The target is a YlxR domain-containing protein from Chloroflexota.

Target sequence: MSKTRNIPFRTCILCKCKKPKRELNRIVRFPDGTVDFDPTGRSDGRGVYLCDNIQHMRWSENFSVSLERELKVALDNDYQKEIIDRIRMNSEDREC

Starting nanobody sequence: EVQLVESGGGLVQAGGSLRLSCVASGITISDLVMAWYRQPPGNERDWVATIIEEMTHYADSVKGRFTVSRDNAKNTLYLQMNSLEPEDTATYYCWDNLHDIWGQGTLVTVSS

This is the structural model for those sequences.
């Protein structure tokens, strides 16, 4: 009897598309309360996900509202932009 | 005061088409992330389509059959539904991400 492992799917906080977790960029609120990009995808904490669409990786008021609502935090807008920049830099390293 | 009001639902035969409208008041929709969701009878609310600026995204179950669009002059979001199937029967809701506001919904019934 073969076992089929389910690939975990997650929802992008902006476009709402469901994709395999490994195809999304994770932003995590760590146990100590800090919020940052999680390039490993395995860090402890409450996470949200953003797809690789380059237009979704730009800061916007919609992104800010979605991020703060889902992580239940208030974050400085400039800090949010830094998180976006770290995600974009990681994506550029993976560019095909 | 922000309101979203859906309309255009009704009874249609399988293979038919409907165009849903979502009229917004109290806000300007042109730069909003907006989406359509649907709730089939006795089931949870499911995501259907999202519009971000001019980009559109669709659930796999509706790709190629449904088209989301907006008319900024009329402050209205649309969902064009073609090749309707009985499984598309649901109450359809529009949603505004920024304000987390839902409309009241419009019922679509697709008969075989």
């Amino acid at each position: 009897m073969s076992k089929t492992r389910n690939i975990p799917f997650r929802t992008c906080i902006l476009c709402k598309c469901k994709k395999p977790k490994r195809e999304l960029n994770r932003i995590v609120r760590f146990p100590d309360g800090t919020v940052d990009f999680d390039p490993t995808g395995r860090s402890d904490g409450r996470g949200v996900y953003l797809c690789d669409n380059i237009q979704h990786m730009r800061w916007s008021e919609n992104f800010s509202v979605s991020l703060e609502r889902e992580l239940k935090v208030a974050l400085d807008n400039d800090y949010q932009k830094e998180i976006i920049d770290r995600i974009r830099m990681n994506s550029e390293d993976r560019e095909c | 005061e922000v309101q979203l009001v859906e309309s255009g639902g009704g009874l249609v035969q399988a293979g038919g088409s409907l165009r849903l409208s979502c009229v917004a008041s109290g806000i300007t929709i042109s730069d909003l992330v907006m989406a359509w969701y649907r709730q089939p009878p006795g089931n949870e609310r499911d995501w259907v389509a999202t519009i971000i600026e001019e980009m559109t995204h669709y659930a796999d179950s509706v790709k190629g059959r449904f088209t989301v669009s907006r008319d900024n002059a009329k402050n209205t979001l649309y969902l064009q539904m073609n090749s309707l199937e009985p499984e598309d029967t649901a109450t359809y809701y529009c949603w505004d991400n920024l304000h987390d506001i839902w409309g009241q919904g419009t019922l679509v019934t697709v008969s075989s």

All structures and binding effects here are predicted, not measured, and could be mistaken.

L98Y in the binder (numbered sequentially along its chain) produces far looser predicted binding than the baseline, the starting nanobody. L98, in CDR3, rests against the target's helical residues E61 and V65. With tyrosine, no reliable binding pose emerges, which suggests that a long, rigid ring fits this surface poorly.

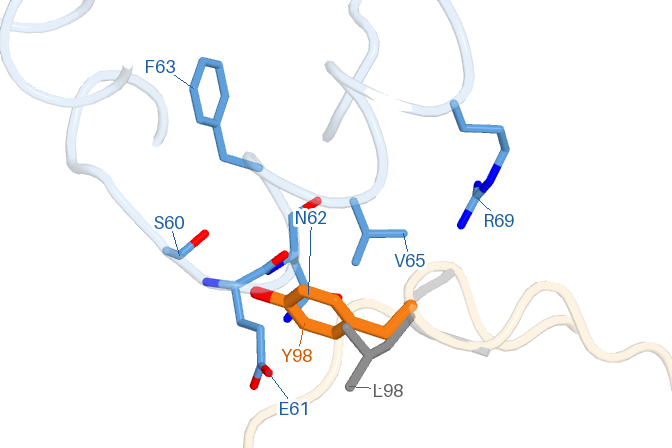
L98Y laid onto the baseline pose near target S60, E61, N62, F63, V65 and R69, with the old side chain gray, the new one orange and target residues blue. Dashes in these pictures mark polar contacts in a single prediction; some don't hold up in repeat predictions, and the text doesn't count them.

With L32Y and D100W in place, modelled binding is far weaker than for the baseline. L32, in CDR1, only grazes target N62, while D100, in CDR3, lies against target R69. Both positions gain bulk, and a negative charge beside the arginine disappears. The mutant cannot be placed with confidence, and either substitution could be responsible.

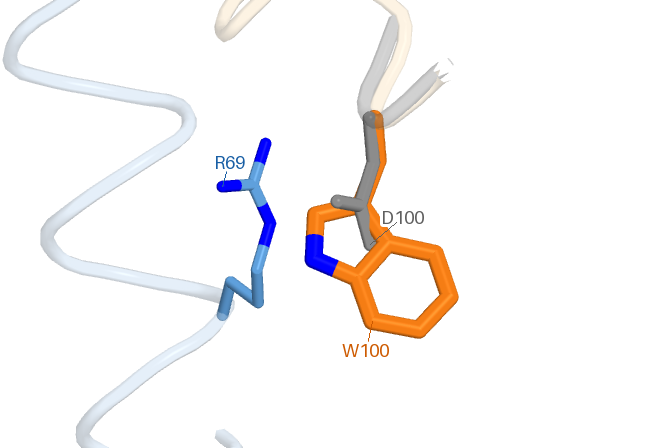
D100W laid onto the baseline pose beside target R69.

T50S on the binder brings predicted binding down. T50, in CDR2, hydrogen-bonds to the backbone of target C15 and packs against that loop residue. Serine keeps the hydroxyl but lacks the methyl group, and the pose becomes uncertain. The methyl probably supplies packing or holds the hydroxyl in position.

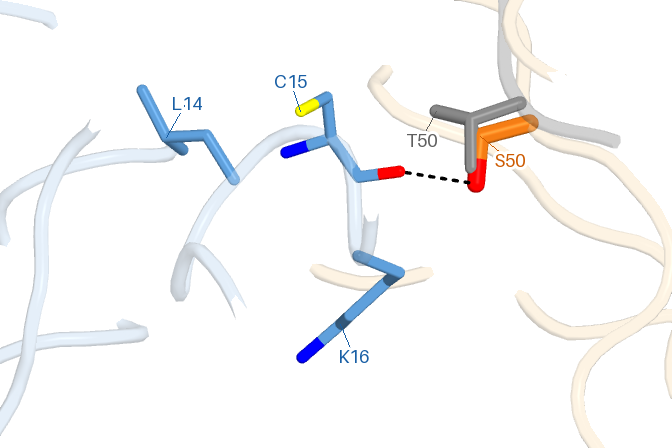
T50S beside target L14, C15 and K16.

The binder with T50S and I52P is predicted to underperform the baseline by a wide margin. Its I52 normally covers target L14, C15 and H56, whereas the mutant has no well-defined placement. The loss exceeds that of T50S alone, so proline likely adds harm by removing hydrophobic contact or distorting CDR2.

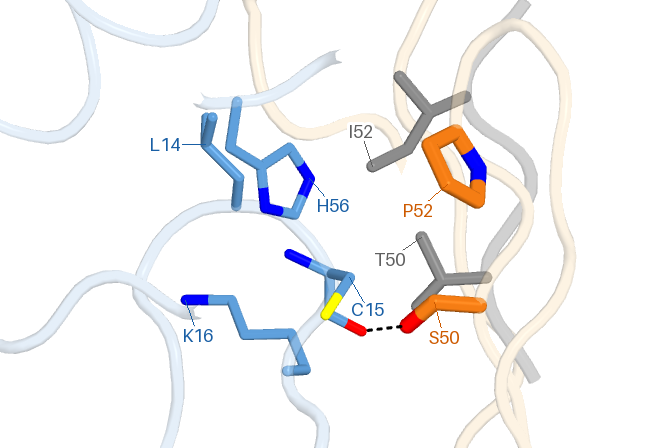
T50S and I52P near target L14, C15, K16 and H56.

L32F and T50I together produce much looser computed binding. Isoleucine is branched like threonine but has no hydroxyl to offer the backbone of target C15. That could explain why no dependable pose is found, although the larger ring at binder position 32, near target N62, may also contribute.

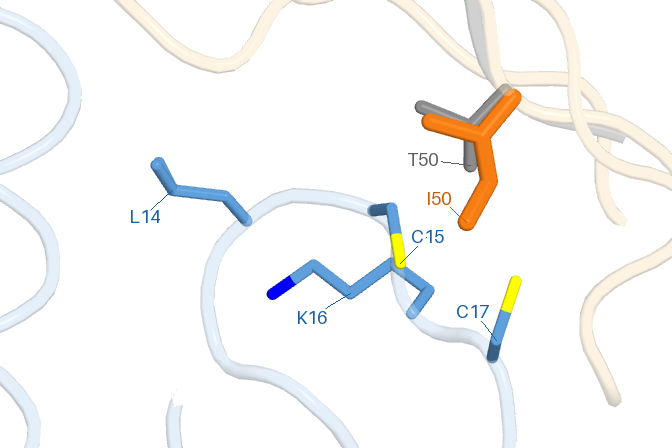
T50I overlaid on the baseline pose with target L14, C15, K16 and C17.

With L32D and N in place of L98 (L98N), binding is expected to be far weaker. Both leucines become polar, and the arrangement of the complex is left unresolved. Asparagine is near leucine in size but plausibly a poor partner for target V65; its effect cannot be separated from that of the new charge near target N62.

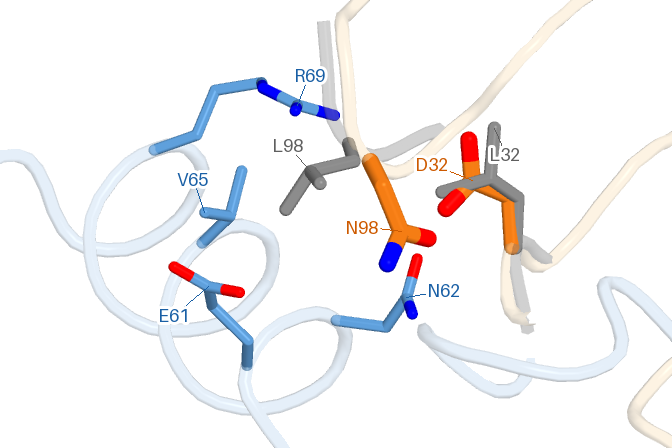
L98N and L32D overlaid on the baseline pose with target E61, N62, V65 and R69.

N97E and D100Y on the binder send predicted binding sharply down. In the baseline, N97 hydrogen-bonds to target N62, S66 and R69, and D100 also meets R69. Glutamate is longer than asparagine and lacks its donor group, so it probably cannot sustain this network. Tyrosine removes a charge as well, and the pair yields no trustworthy pose.

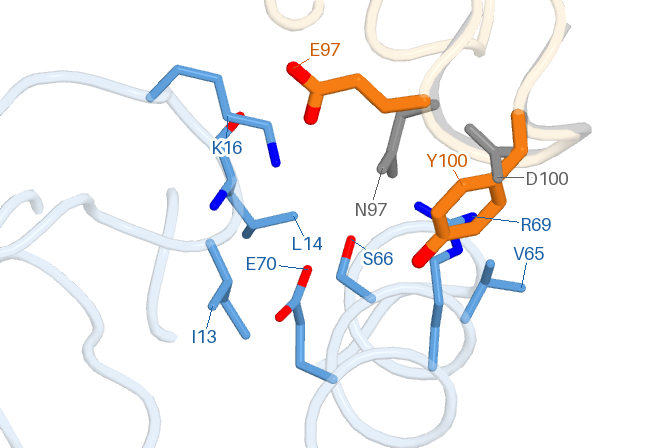
N97E and D100Y laid onto the baseline pose, with target residues including K16, V65, S66 and R69.

The binder with D100S alone falls far short of the baseline in predicted binding, and its position on the target is uncertain. Serine is shorter than aspartate and uncharged. Aspartate's reach, its attraction to target R69, or both, therefore seem to matter.

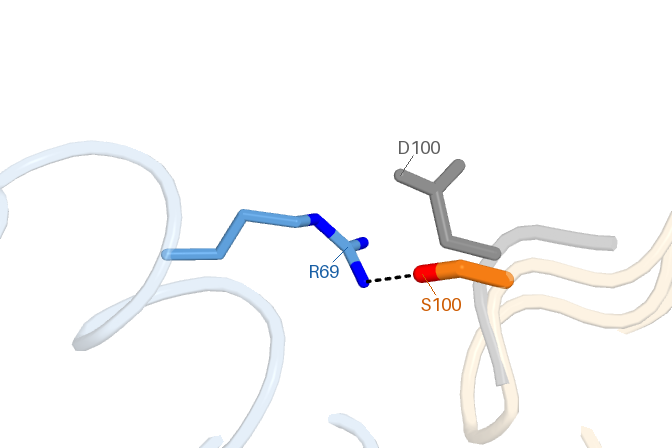
D100S beside target R69.

V33S and L98F produce far looser modelled binding than the baseline. Serine removes the nonpolar surface that binder V33 sets against target N62, while phenylalanine puts a ring where leucine meets target E61 and V65. No convincing pose results. This echoes L98Y, although here the substitutions are not tested apart.

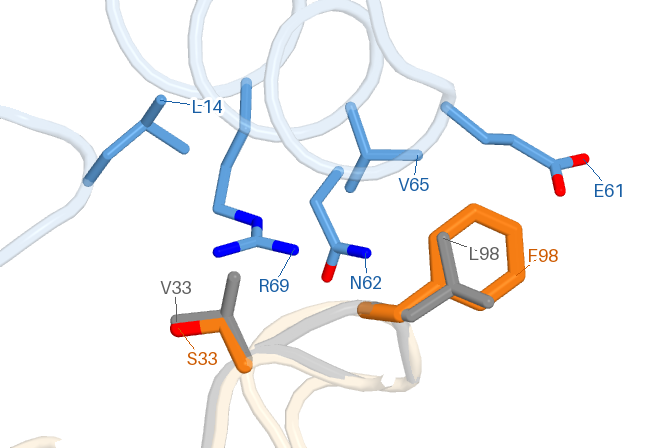
L98F and V33S laid onto the baseline pose near target L14, E61, N62, V65 and R69.

With M55L and H57F in place, predicted binding is stronger than for the baseline. In CDR2, M55 touches target N53 and Q55, and leucine keeps only Q55. F57 lies against target C15 and C17 as histidine does, but its less polar ring may suit these sulfur-bearing side chains better. Elsewhere, binder D100 gains a salt bridge with target R69. The substitutions share the credit, and both enter the new baseline.

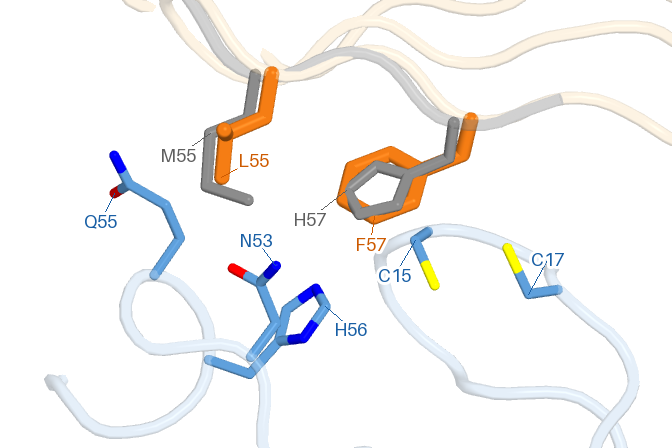
H57F and M55L with target C15, C17, N53, Q55 and H56.

L32G on this binder moves computed binding up. Leucine and glycine alike only brush target N62, so their contacts do not explain the gain. Glycine permits backbone angles that other residues disfavor, and may let CDR1 settle more comfortably. L32G joins M55L and H57F in the baseline.

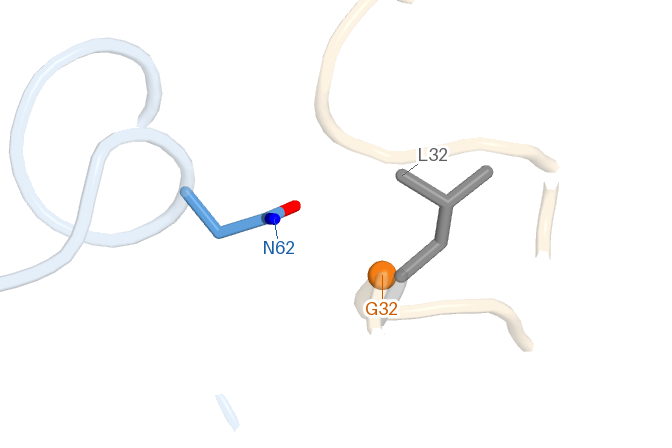
L32G beside target N62.

The binder with I52R and F57Y is expected to underperform the baseline greatly. Arginine brings a long, charged side chain to the spot where isoleucine meets target L14 and C15, and tyrosine adds a hydroxyl to the ring against target C15 and C17. The mutant has no settled pose, perhaps because this nonpolar patch accommodates one or both groups poorly.

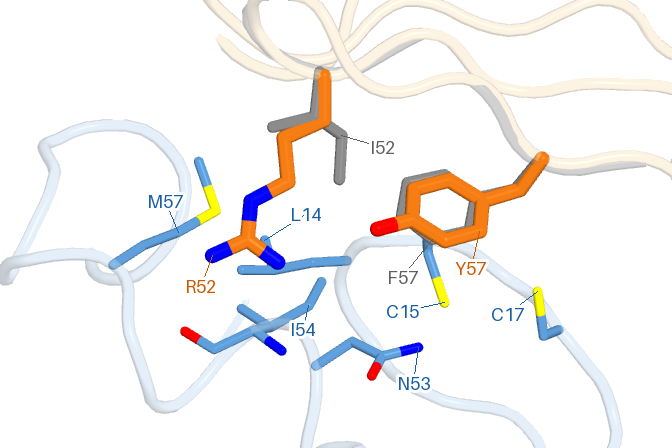
I52R and F57Y overlaid on the baseline pose with target L14, C15, C17, N53, I54 and M57.

G32N and W95P produce much looser predicted binding, with no reliable placement. Binder W95 offers a broad ring to target K16; proline removes that surface and constrains the backbone at the base of CDR3. Asparagine, near target N62, may also forfeit the benefit of glycine.

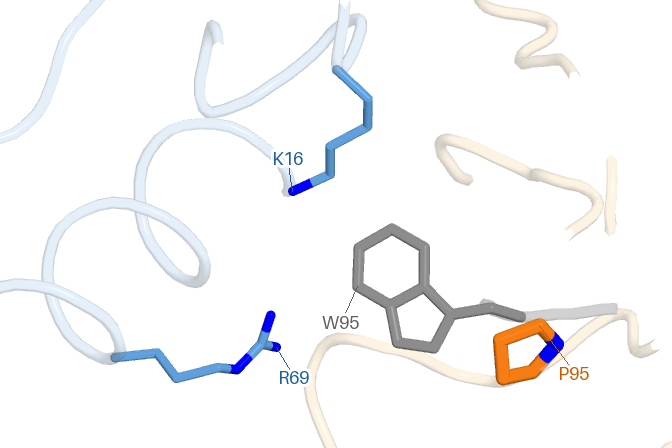
W95P overlaid on the baseline pose with target K16 and R69.

With G32L and F57H in place, modelled binding is far weaker than for the baseline. These reversions leave only M55L. Binder position 32 still skims target N62, and position 57 still meets target C15 and C17, but the salt bridge from binder D100 to target R69 is lost. M55L alone thus appears insufficient to hold the gains.

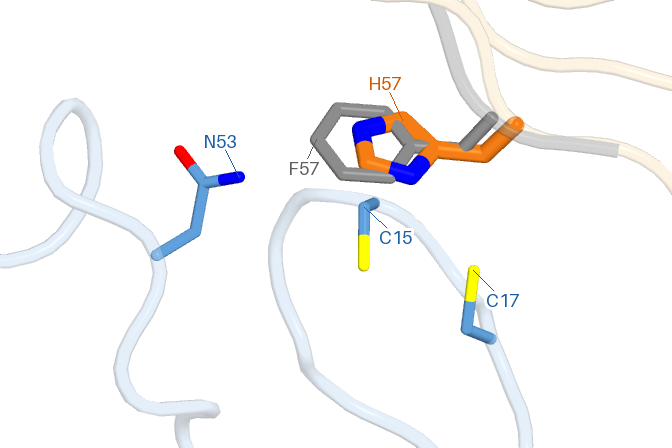
F57H beside target C15, C17 and N53.

G32R and L98R on the binder drive predicted binding steeply down. In the current baseline, L98 nestles against target E61, N62 and V65, and its backbone hydrogen-bonds to N62. Arginine might seem a partner for E61, yet no credible pose forms. Crowding at either position, lost nonpolar packing or repulsion from target R69 could be the cause.

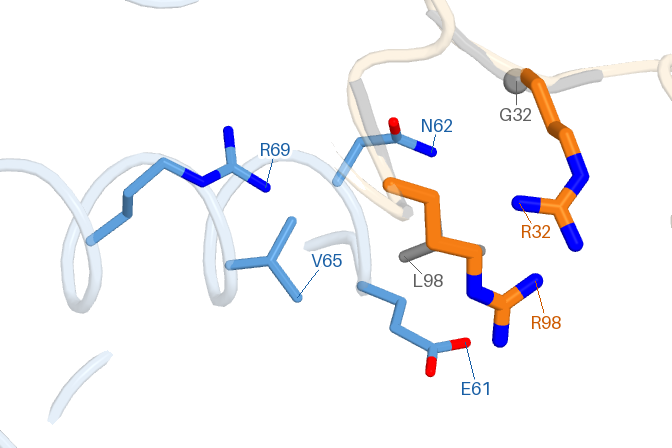
L98R and G32R laid onto the baseline pose near target E61, N62, V65 and R69.

The binder with L98P trails far behind the baseline in computed binding, and its pose is indeterminate. Proline lacks both leucine's reach and a backbone NH. It probably sacrifices packing against target E61 and V65 and disturbs the backbone hydrogen bond to target N62.

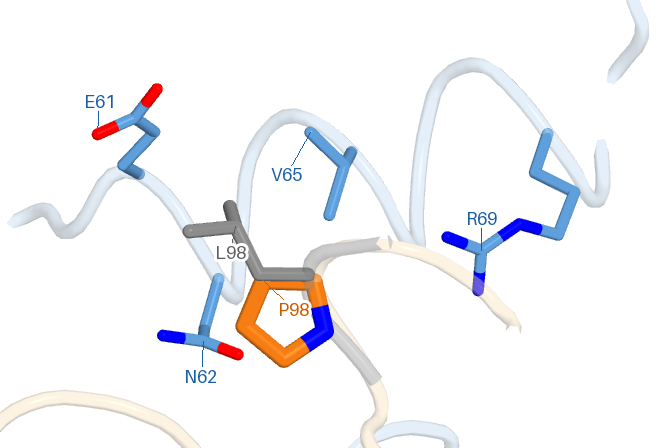
L98P laid onto the baseline pose near target E61, N62, V65 and R69.

G32S and F57W produce predicted binding about equivalent to the baseline. Serine, like glycine, scarcely reaches target N62. Tryptophan retains target C15 and C17 and adds H56, while the backbone of binder D31 gains a hydrogen bond to target N62. The added contacts bring no net advantage, so the pair seems tolerated but is not carried forward.

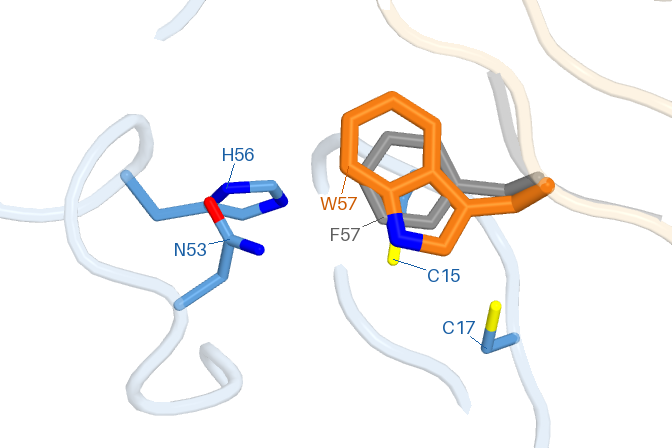
F57W with target C15, C17, N53 and H56.

With W95F and D100T in place, binding is predicted to be weaker than for the baseline. The smaller ring of F95 leaves target K16 and makes only glancing contact with target R69. T100 still lies against R69, but a hydrogen bond replaces the salt bridge. Either loss could account for the decline.

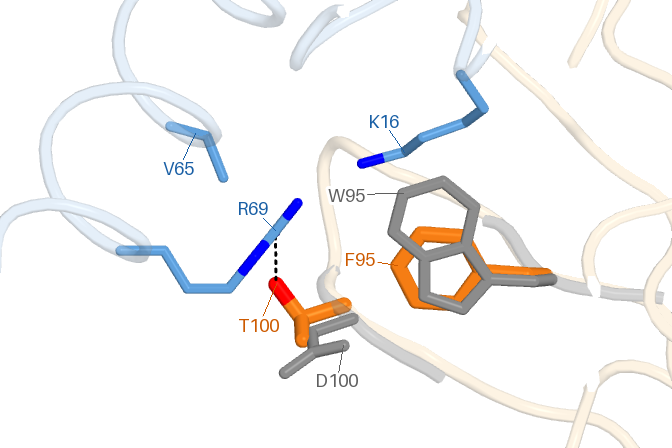
D100T and W95F with target K16, V65 and R69.

The best design overall carries L32G, M55L and H57F. Its predicted binding is far better than that of the starting nanobody, and its interface is modelled with moderate confidence.

Final sequence: EVQLVESGGGLVQAGGSLRLSCVASGITISDGVMAWYRQPPGNERDWVATIIEELTFYADSVKGRFTVSRDNAKNTLYLQMNSLEPEDTATYYCWDNLHDIWGQGTLVTVSS

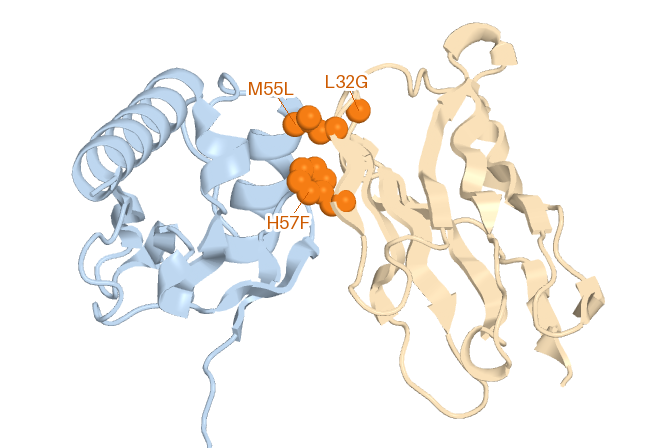
The final complex, with the target pale blue, the binder pale orange and side chains that differ from the start as orange spheres.

The predictions favor a binder that engages both the target's L14 to C17 segment and its helical surface from E61 to R69. The first calls for mostly nonpolar side chains: binder I52 against L14 and C15, framework W47 against K16 and C17, W95 against K16, and a hydrophobic ring at position 57 against C15 and C17. Phenylalanine serves there alongside L55, and tryptophan is tolerated together with S32. Binder T50, which hydrogen-bonds to the target backbone, appears to need its methyl as well as its hydroxyl.

On the helical surface, the predictions favor binder N97 for hydrogen bonds to N62, S66 and R69, leucine at 98 against E61 and V65, aspartate at 100 opposite R69, and V33 against N62. At binder position 32, which makes little contact, glycine is preferred to leucine. The clearest things to avoid are tyrosine or proline at 98 and serine at 50 or 100, each unfavorable on its own. Proline at 52 or 95, arginine at 52, glutamate at 97, aromatic rings at 100 and the other replacements tried at 98 also look unfavorable, although that evidence comes only from paired substitutions.